# Designing a minibinder against a thioredoxin-dependent peroxiredoxin

The target is a thioredoxin-dependent peroxiredoxin from a Candidatus Methanomethylophilaceae archaeon.

Target sequence: MEIGERFPDYVLTDDTGAEFDSRSMAGKRYVLYFYPKDNTGGCTTEAKEFTAASPDLADIGVEVIGVSRDSTASHQRFKEKQGLGIRLLTDADHTLMEKVGAWGLKTNYGKTFEGVKRTTFIIGKDGNVEAVWNNVKVAGHVAKVVEKARSLQ

Starting binder sequence: DKEIIARIIRKIYHKIIQQIPDAFEEVIDELKKRSKSEEDKEALKEIEMDFYYEIEDLNEQLETFIKELLQ

Predicted starting complex, target first:
Amino acid sequence: MEIGERFPDYVLTDDTGAEFDSRSMAGKRYVLYFYPKDNTGGCTTEAKEFTAASPDLADIGVEVIGVSRDSTASHQRFKEKQGLGIRLLTDADHTLMEKVGAWGLKTNYGKTFEGVKRTTFIIGKDGNVEAVWNNVKVAGHVAKVVEKARSLQ
Amino acid sequence: DKEIIARIIRKIYHKIIQQIPDAFEEVIDELKKRSKSEEDKEALKEIEMDFYYEIEDLNEQLETFIKELLQ
């Protein structure tokens, strides 16, 4: 997906087991990031850095929301174990991930497989994409997202 | 020279780590051939995906270490 495109409407289960409807975010800017799997090193670092940044983002009216294929129970354990303060959503069948380009073919050591592509969006108050990072490397990423979110004020 | 050291570390790491995917694929391919149900085949795809997420994570840890070494 590209800057200026309308992000698709979606309904996913959040980490409390409640329904999260993307339309509830109308009028609110938010960070939506896609990650491969709970409790892996890179995913843990990314979630902890977003948690640490979330007070600064909240000061400018921006929420951070993570999406993975992991179950609600896995998300709850991940949040408890790692002390995370961000909302996590479940896209178990990778349908949203496919729609937005966060799912596809990956190659590692000459082997090709389908999987989650680490992807981050900033979605504006009107529901349009305001920023996108594809094929994210975790080191230094959250700081770039925070800087971009501040520049959009 | 830290750049030369970093290149050597990457070469050694990737040469060693490559052996793990090679062995894993031999086992996965054999299990796929023996699979009788679509449920089992789908479970094997999930295991394969999870394996490569762990490999990606190790590779990112290596690059973080190299960045710190080179600073």
């Amino acid at each position: 997906m590209e800057i200026g495109e309308r992000f698709p409407d979606y309904v996913l289960t959040d980490d409390t087991g409640a329904e999260f409807d993307s339309r509830s975010m109308a009028g609110k800017r938010y960070v939506l990031y896609f990650y491969p799997k709970d409790n892996t090193g890179g995913c843990t670092t990314e979630a902890k850095e977003f948690t640490a940044a979330s007070p600064d983002l909240a000061d400018i009216g921006v929420e951070v929301i993570g999406v993975s294929r992991d179950s609600t129970a896995s998300h709850q354990r991940f949040k408890e174990k790692q002390g995370l303060g961000i909302r996590l959503l479940t896209d178990a069948d990778h349908t949203l991930m496919e729609k937005v380009g966060a799912w596809g073919l990956k190659t590692n050591y000459g082997k090709t497989f389908e999987g989650v592509k680490r992807t981050t969006f900033i979605i504006g108050k009107d529901g349009n994409v305001e920023a996108v990072w594809n094929n994210v490397k975790v080191a230094g990423h959250v700081a770039k997202v925070v800087e971009k979110a501040r520049s959009l004020q | 020279d830290k750049e030369i050291i970093a290149r050597i570390i990457r070469k050694i790491y990737h040469k060693i780590i490559q052996q793990i995917p090679d062995a894993f694929e031999e086992v996965i391919d054999e299990l796929k051939k023996r699979s009788k149900s679509e449920e089992d085949k789908e479970a094997l795809k999930e295991i394969e995906m999870d394996f490569y997420y762990e490999i990606e994570d190790l590779n990112e840890q290596l690059e973080t270490f190299i960045k710190e070494l080179l600073q």

Every structure and outcome here is a computer prediction, not a laboratory measurement.

## Around the target's Y109 and W103

Step 1 mutates I to Y at position 17, in the binder's first helix. Engagement with the target will likely be impaired, so the starting sequence remains the working design. I17 rests against the target's Y109, while the variant has no reliable docked position. The larger ring may not fit there.

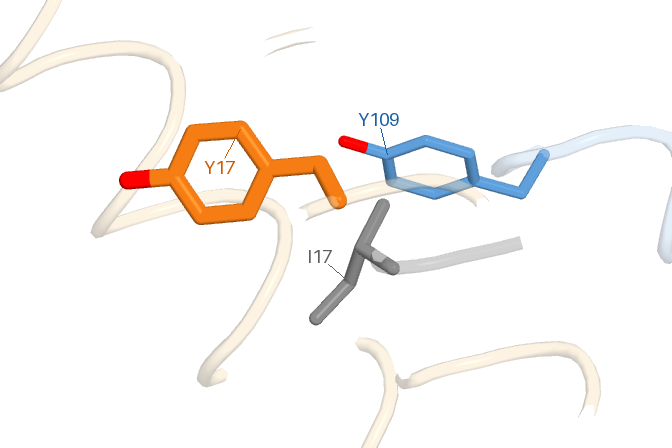
I to Y at position 17 beside target Y109, with the old side chain gray, the new one orange and target residues blue. Here and below, any dashes link polar atoms that lie close in one sampled model; the text counts only contacts that most of the models share.

Step 2 changes M to R at position 49, in the second helix. Predicted recognition is better, and this becomes the working design. Like methionine, arginine lies against target W103 and G115, but it also reaches F113 and hydrogen-bonds to the E114 backbone. Its long stem and polar tip apparently outweigh both the nearby positive charge of target R69 and some lost packing at binder Y53 and D57.

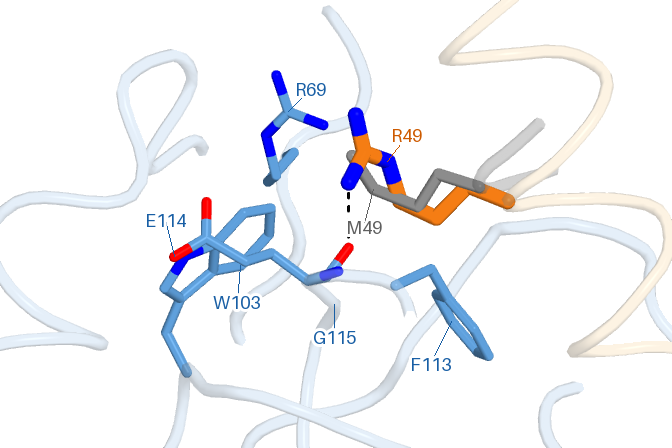
M to R at position 49, with target R69, W103, F113, E114 and G115.

Step 3 combines I to E at position 4, K to A at 11, H to R at 14 and Y to E at 53. The predicted binding is much weaker, and the set is dropped. Binder I4 and K11 have no consistent contacts, but H14 hydrogen-bonds to target Y109, and Y53 packs against P36 and bonds to the V116 backbone. Losing that ring could explain the variant's uncertain placement, though no mutation is tested alone.

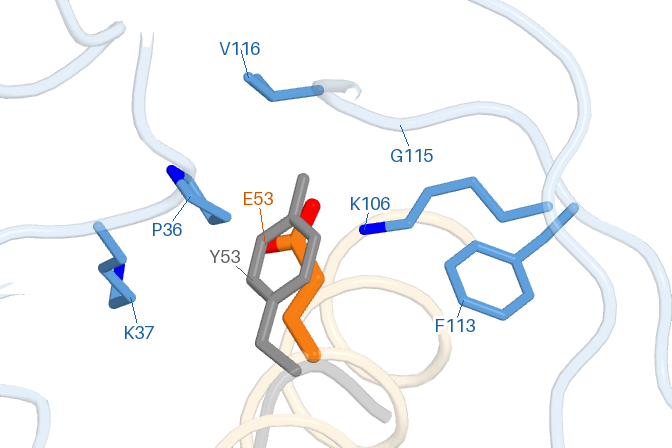
Y to E at position 53, with target P36, K37, K106, F113, G115 and V116.

Step 4 puts W in place of N at position 59. Engagement is expected to fall sharply, so asparagine stays. N59 hydrogen-bonds to target Y109 from the second helix; with tryptophan, no convincing complex emerges. A bulky ring seems a poor substitute for a small polar group.

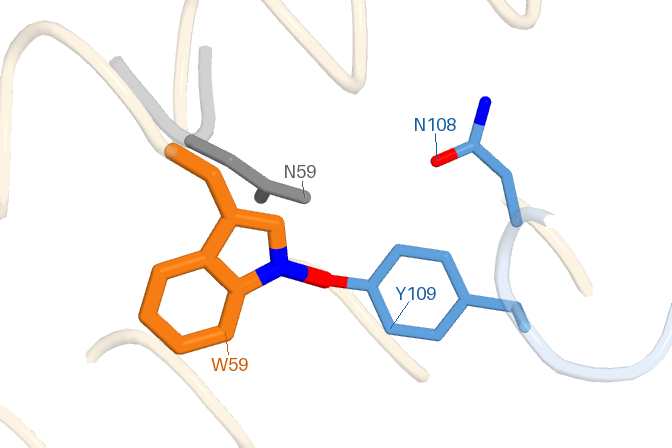
N to W at position 59, with target N108 and Y109.

Step 5 brings E to Q at position 25, R to L at 49, D to S at 57 and E to N at 60. Modelled recognition is far poorer, and none is kept. In the working design, E25 and E60 lean on target K111 and K137, while D57 pairs with R118 and bonds to the backbone of G41 and G42. The variant cannot be placed reliably. It gives up those acids along with R49's hydrogen bond, so the cause is unresolved.

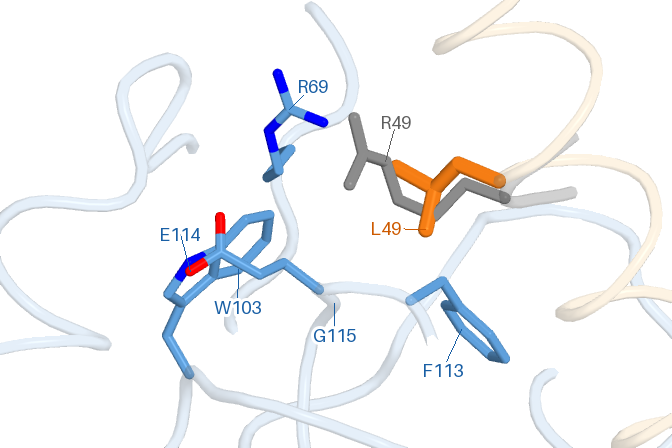
R to L at position 49, with target R69, W103, F113, E114 and G115.

Step 6 tries N to L at position 59. The binding forecast drops steeply, and the working design stands. Leucine is close to asparagine in size but cannot hydrogen-bond to target Y109, and the docking becomes uncertain. This suggests that polarity matters here as well as size.

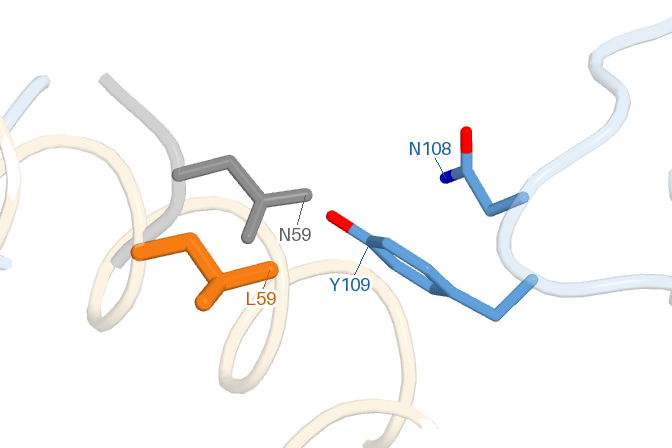
N to L at position 59, with target N108 and Y109.

Step 7 swaps Y to H at position 13. Engagement will likely suffer, so tyrosine is retained. Binder Y13 only grazes target Y109, yet the variant has no dependable placement. The contacts do not explain this loss.

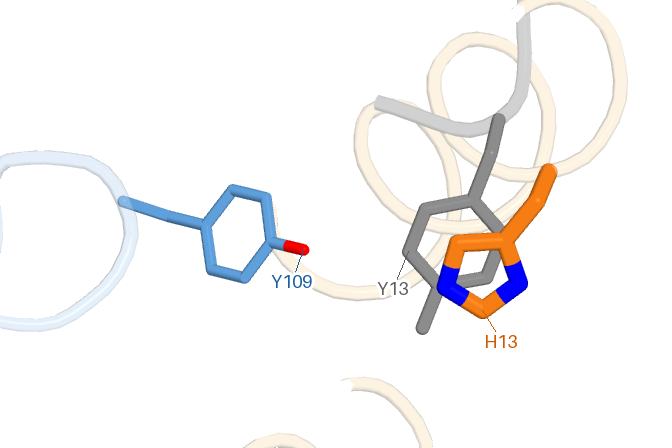
Y to H at position 13, with target Y109.

## The target's K106 to F113 stretch

Step 8 makes Y to H at position 52. Recognition is predicted to improve, and histidine joins the working design. Tyrosine packs against target N108, K111 and F113. Histidine keeps the F113 contact and hydrogen-bonds with N108, including through backbone, so a smaller ring with polar nitrogens appears to suit this spot. Elsewhere, binder D22 gains a salt bridge to target K111, and H14 and Y53 gain packing, while E56 loses a hydrogen bond to N108.

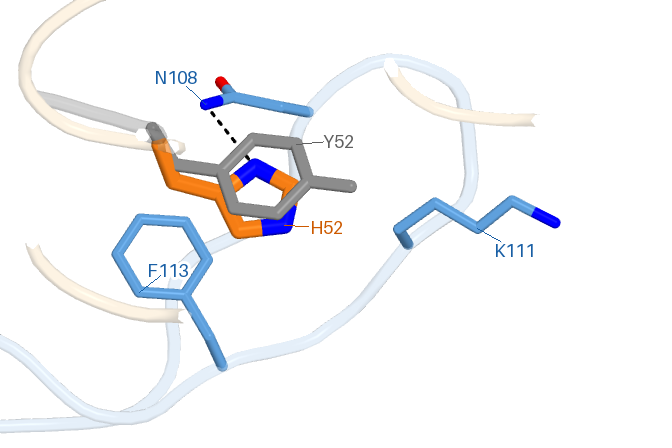
Y to H at position 52, with target N108, K111 and F113.

Step 9 changes E to V at position 25. Computed binding is about the same, and the mutation is not adopted. Both side chains rest on target K111, suggesting that this contact does not need a negative charge.

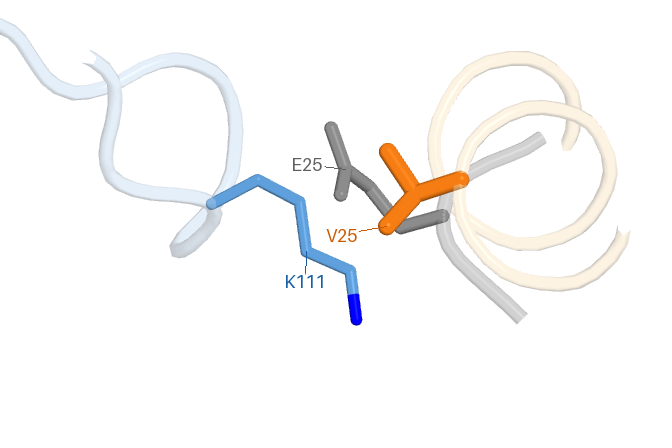
E to V at position 25, with target K111.

Step 10 mutates E to R at position 56. Engagement will likely be severely impaired, so glutamate stays. E56 forms a salt bridge with target K106, whereas the variant finds no settled position. Arginine probably turns that attraction into repulsion.

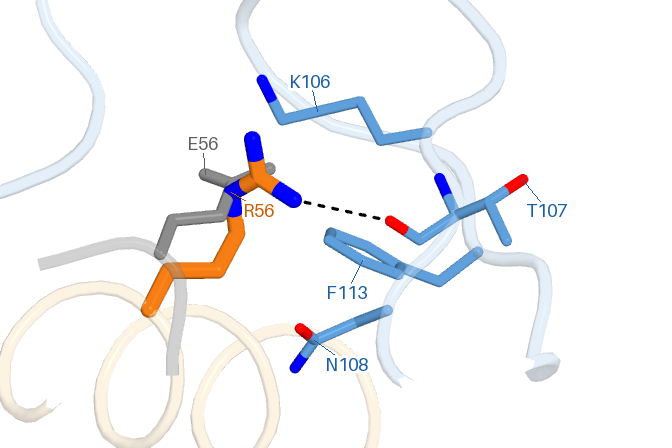
E to R at position 56, with target K106, T107, N108 and F113.

Step 11 combines E to Y at position 48, E to K at 54, E to K at 56 and E to A at 60. Predicted recognition is much poorer, and the set is discarded. Binder E48 and E54 only brush target T112 and T40, but E56 pairs with K106, and E60 meets K137 and bonds to the V138 backbone. The variant's docking is unreliable. Charge reversal at 56 would fit step 10, although the others may contribute.

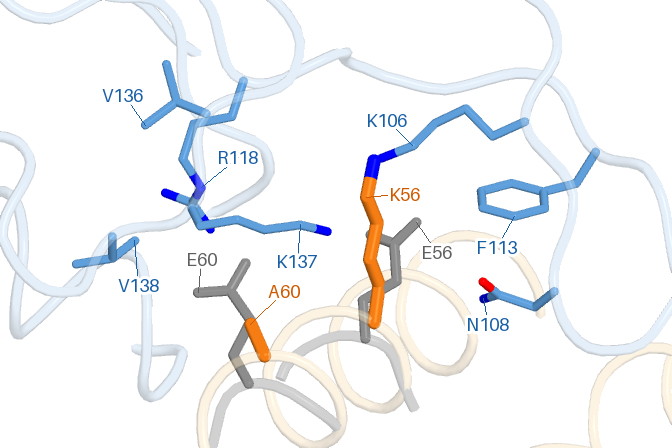
E to A at position 60 and E to K at 56, laid onto the earlier design's pose, with target K106, N108, F113, R118, V136, K137 and V138.

Step 12 introduces H to R at position 14, D to E at 50, H to Y at 52 and E to Q at 60. Binding is forecast to be far weaker, and the working design is unchanged. The original residues contact target Y109, K37, N108 and V138, respectively, and the variant yields no trustworthy complex. Undoing step 8 may hurt, as may lengthening the acid paired with K37, but the effects cannot be separated.

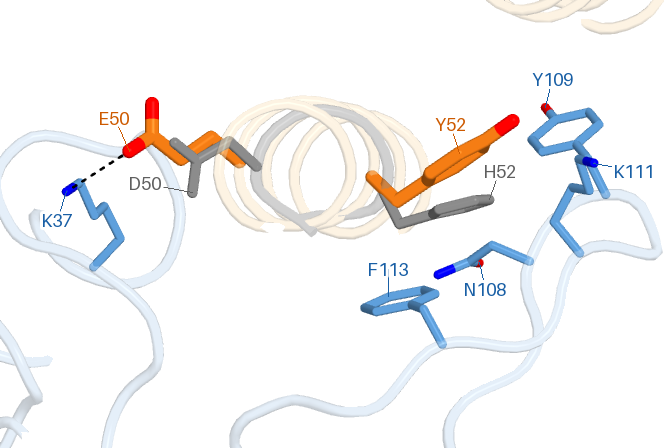
H to Y at position 52 and D to E at 50, with target K37, N108, Y109, K111 and F113.

Step 13 changes E to R at position 48. Engagement is expected to strengthen, and arginine is carried forward. Glutamate hardly reaches target T112, while arginine hydrogen-bonds to its backbone, and binder H52 gains packing against K111. A longer side chain that donates hydrogen bonds plausibly suits an exposed backbone carbonyl.

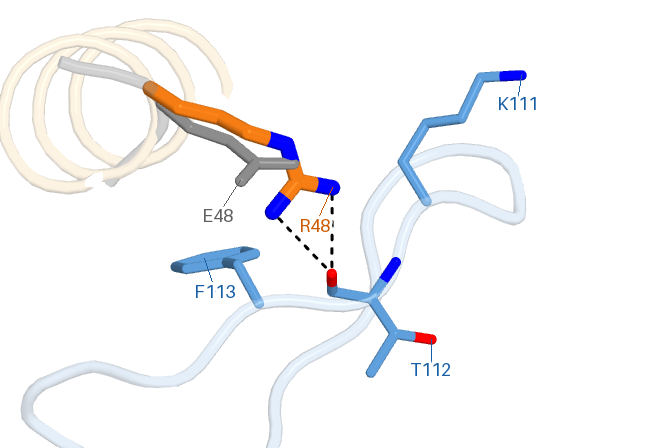
E to R at position 48, with target K111, T112 and F113.

## Both helices along the target's N108 to K111

Step 14 makes H to R at position 14, P to V at 21, N to D at 59 and K to F at 67. Modelled recognition is better, and all four enter the working design. V21 packs against target Y109, which proline only skimmed, and D59 keeps the hydrogen bond to Y109 while adding packing. R14 gives up histidine's bond and makes little contact, and position 67 has no steady contact either way.

Binder Q18 also gains a bond to the Y109 backbone, and E56 now packs against target N108. A closer fit around Y109 may explain the gain, but no single mutation can claim it. R14, also present in steps 3 and 12, is evidently tolerable in this setting.

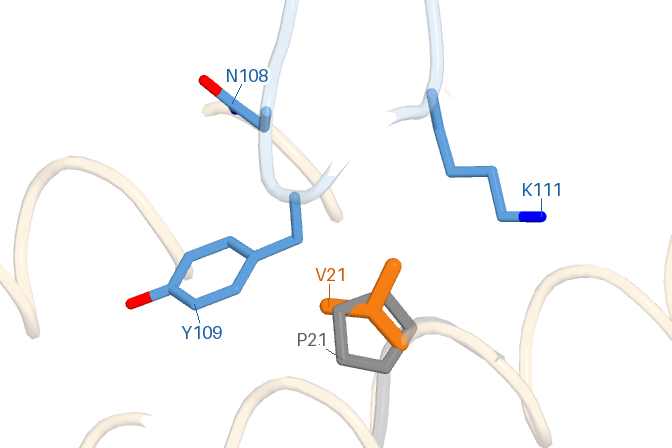
P to V at position 21, with target N108, Y109 and K111.

Step 15 tries D to Q at position 22. Predicted binding is essentially level, and aspartate stays. In this design, either residue only brushes target K111. Binder Q18 loses its bond to the Y109 backbone and H52 its packing on K111, at no evident cost.

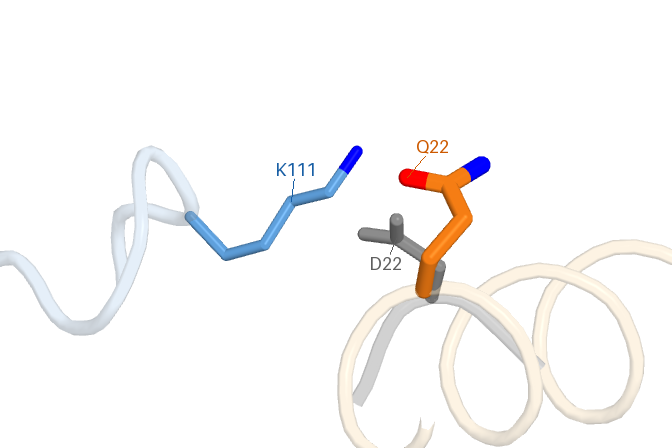
D to Q at position 22, with target K111.

Step 16 mutates E to P at position 56. Engagement will likely be reduced, so the mutation is rejected. Proline loses the salt bridge to target K106 and scarcely meets N108, while binder E60 loses its hold on K137 and V138. New packing by binder V21, E54 and I55 apparently does not compensate. Proline may also distort the helix, but every substitution tried here removes the acid.

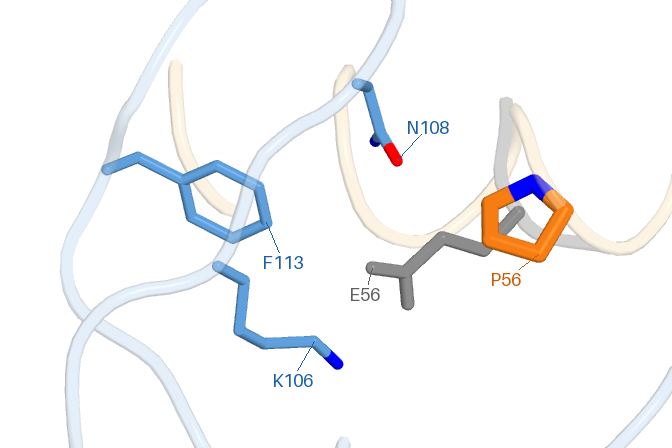
E to P at position 56, with target K106, N108 and F113.

## What this target wants from a binder

The best design is the one from step 14, with a confidently modelled interface and far better predicted binding than the start.

Its sequence: DKEIIARIIRKIYRKIIQQIVDAFEEVIDELKKRSKSEEDKEALKEIRRDFHYEIEDLDEQLETFIFELLQ

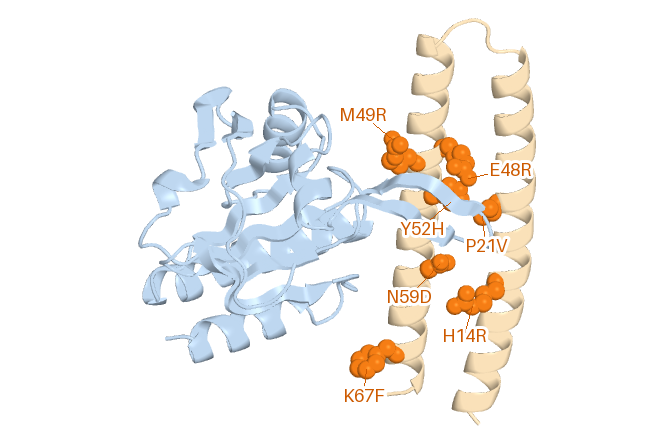
The final complex, with the target pale blue, the binder pale orange and side chains that differ from the start as orange spheres.

The predictions favor a second helix that combines packing with hydrogen bonds. Single mutations support arginine at 48 reaching the target's T112 backbone, arginine at 49 lying across W103 and F113, histidine at 52 meeting N108, and an acid at 56 facing K106. Around target Y109, they favor isoleucine over tyrosine at binder position 17 and a small polar residue, N or D, at 59, with Q18, V21 and I55 completing the packing.

Binder Y53 against target P36, E46 and D50 paired with R69 and K37, and D57 and E60 bonded to target backbone also carry the modelled interface, though none is tested alone. Positions 22 and 25 appear more forgiving. The predictions argue against a positive charge or proline at 56, a bulky or nonpolar residue at 59, and histidine at 13, despite that position's slight contact with the target.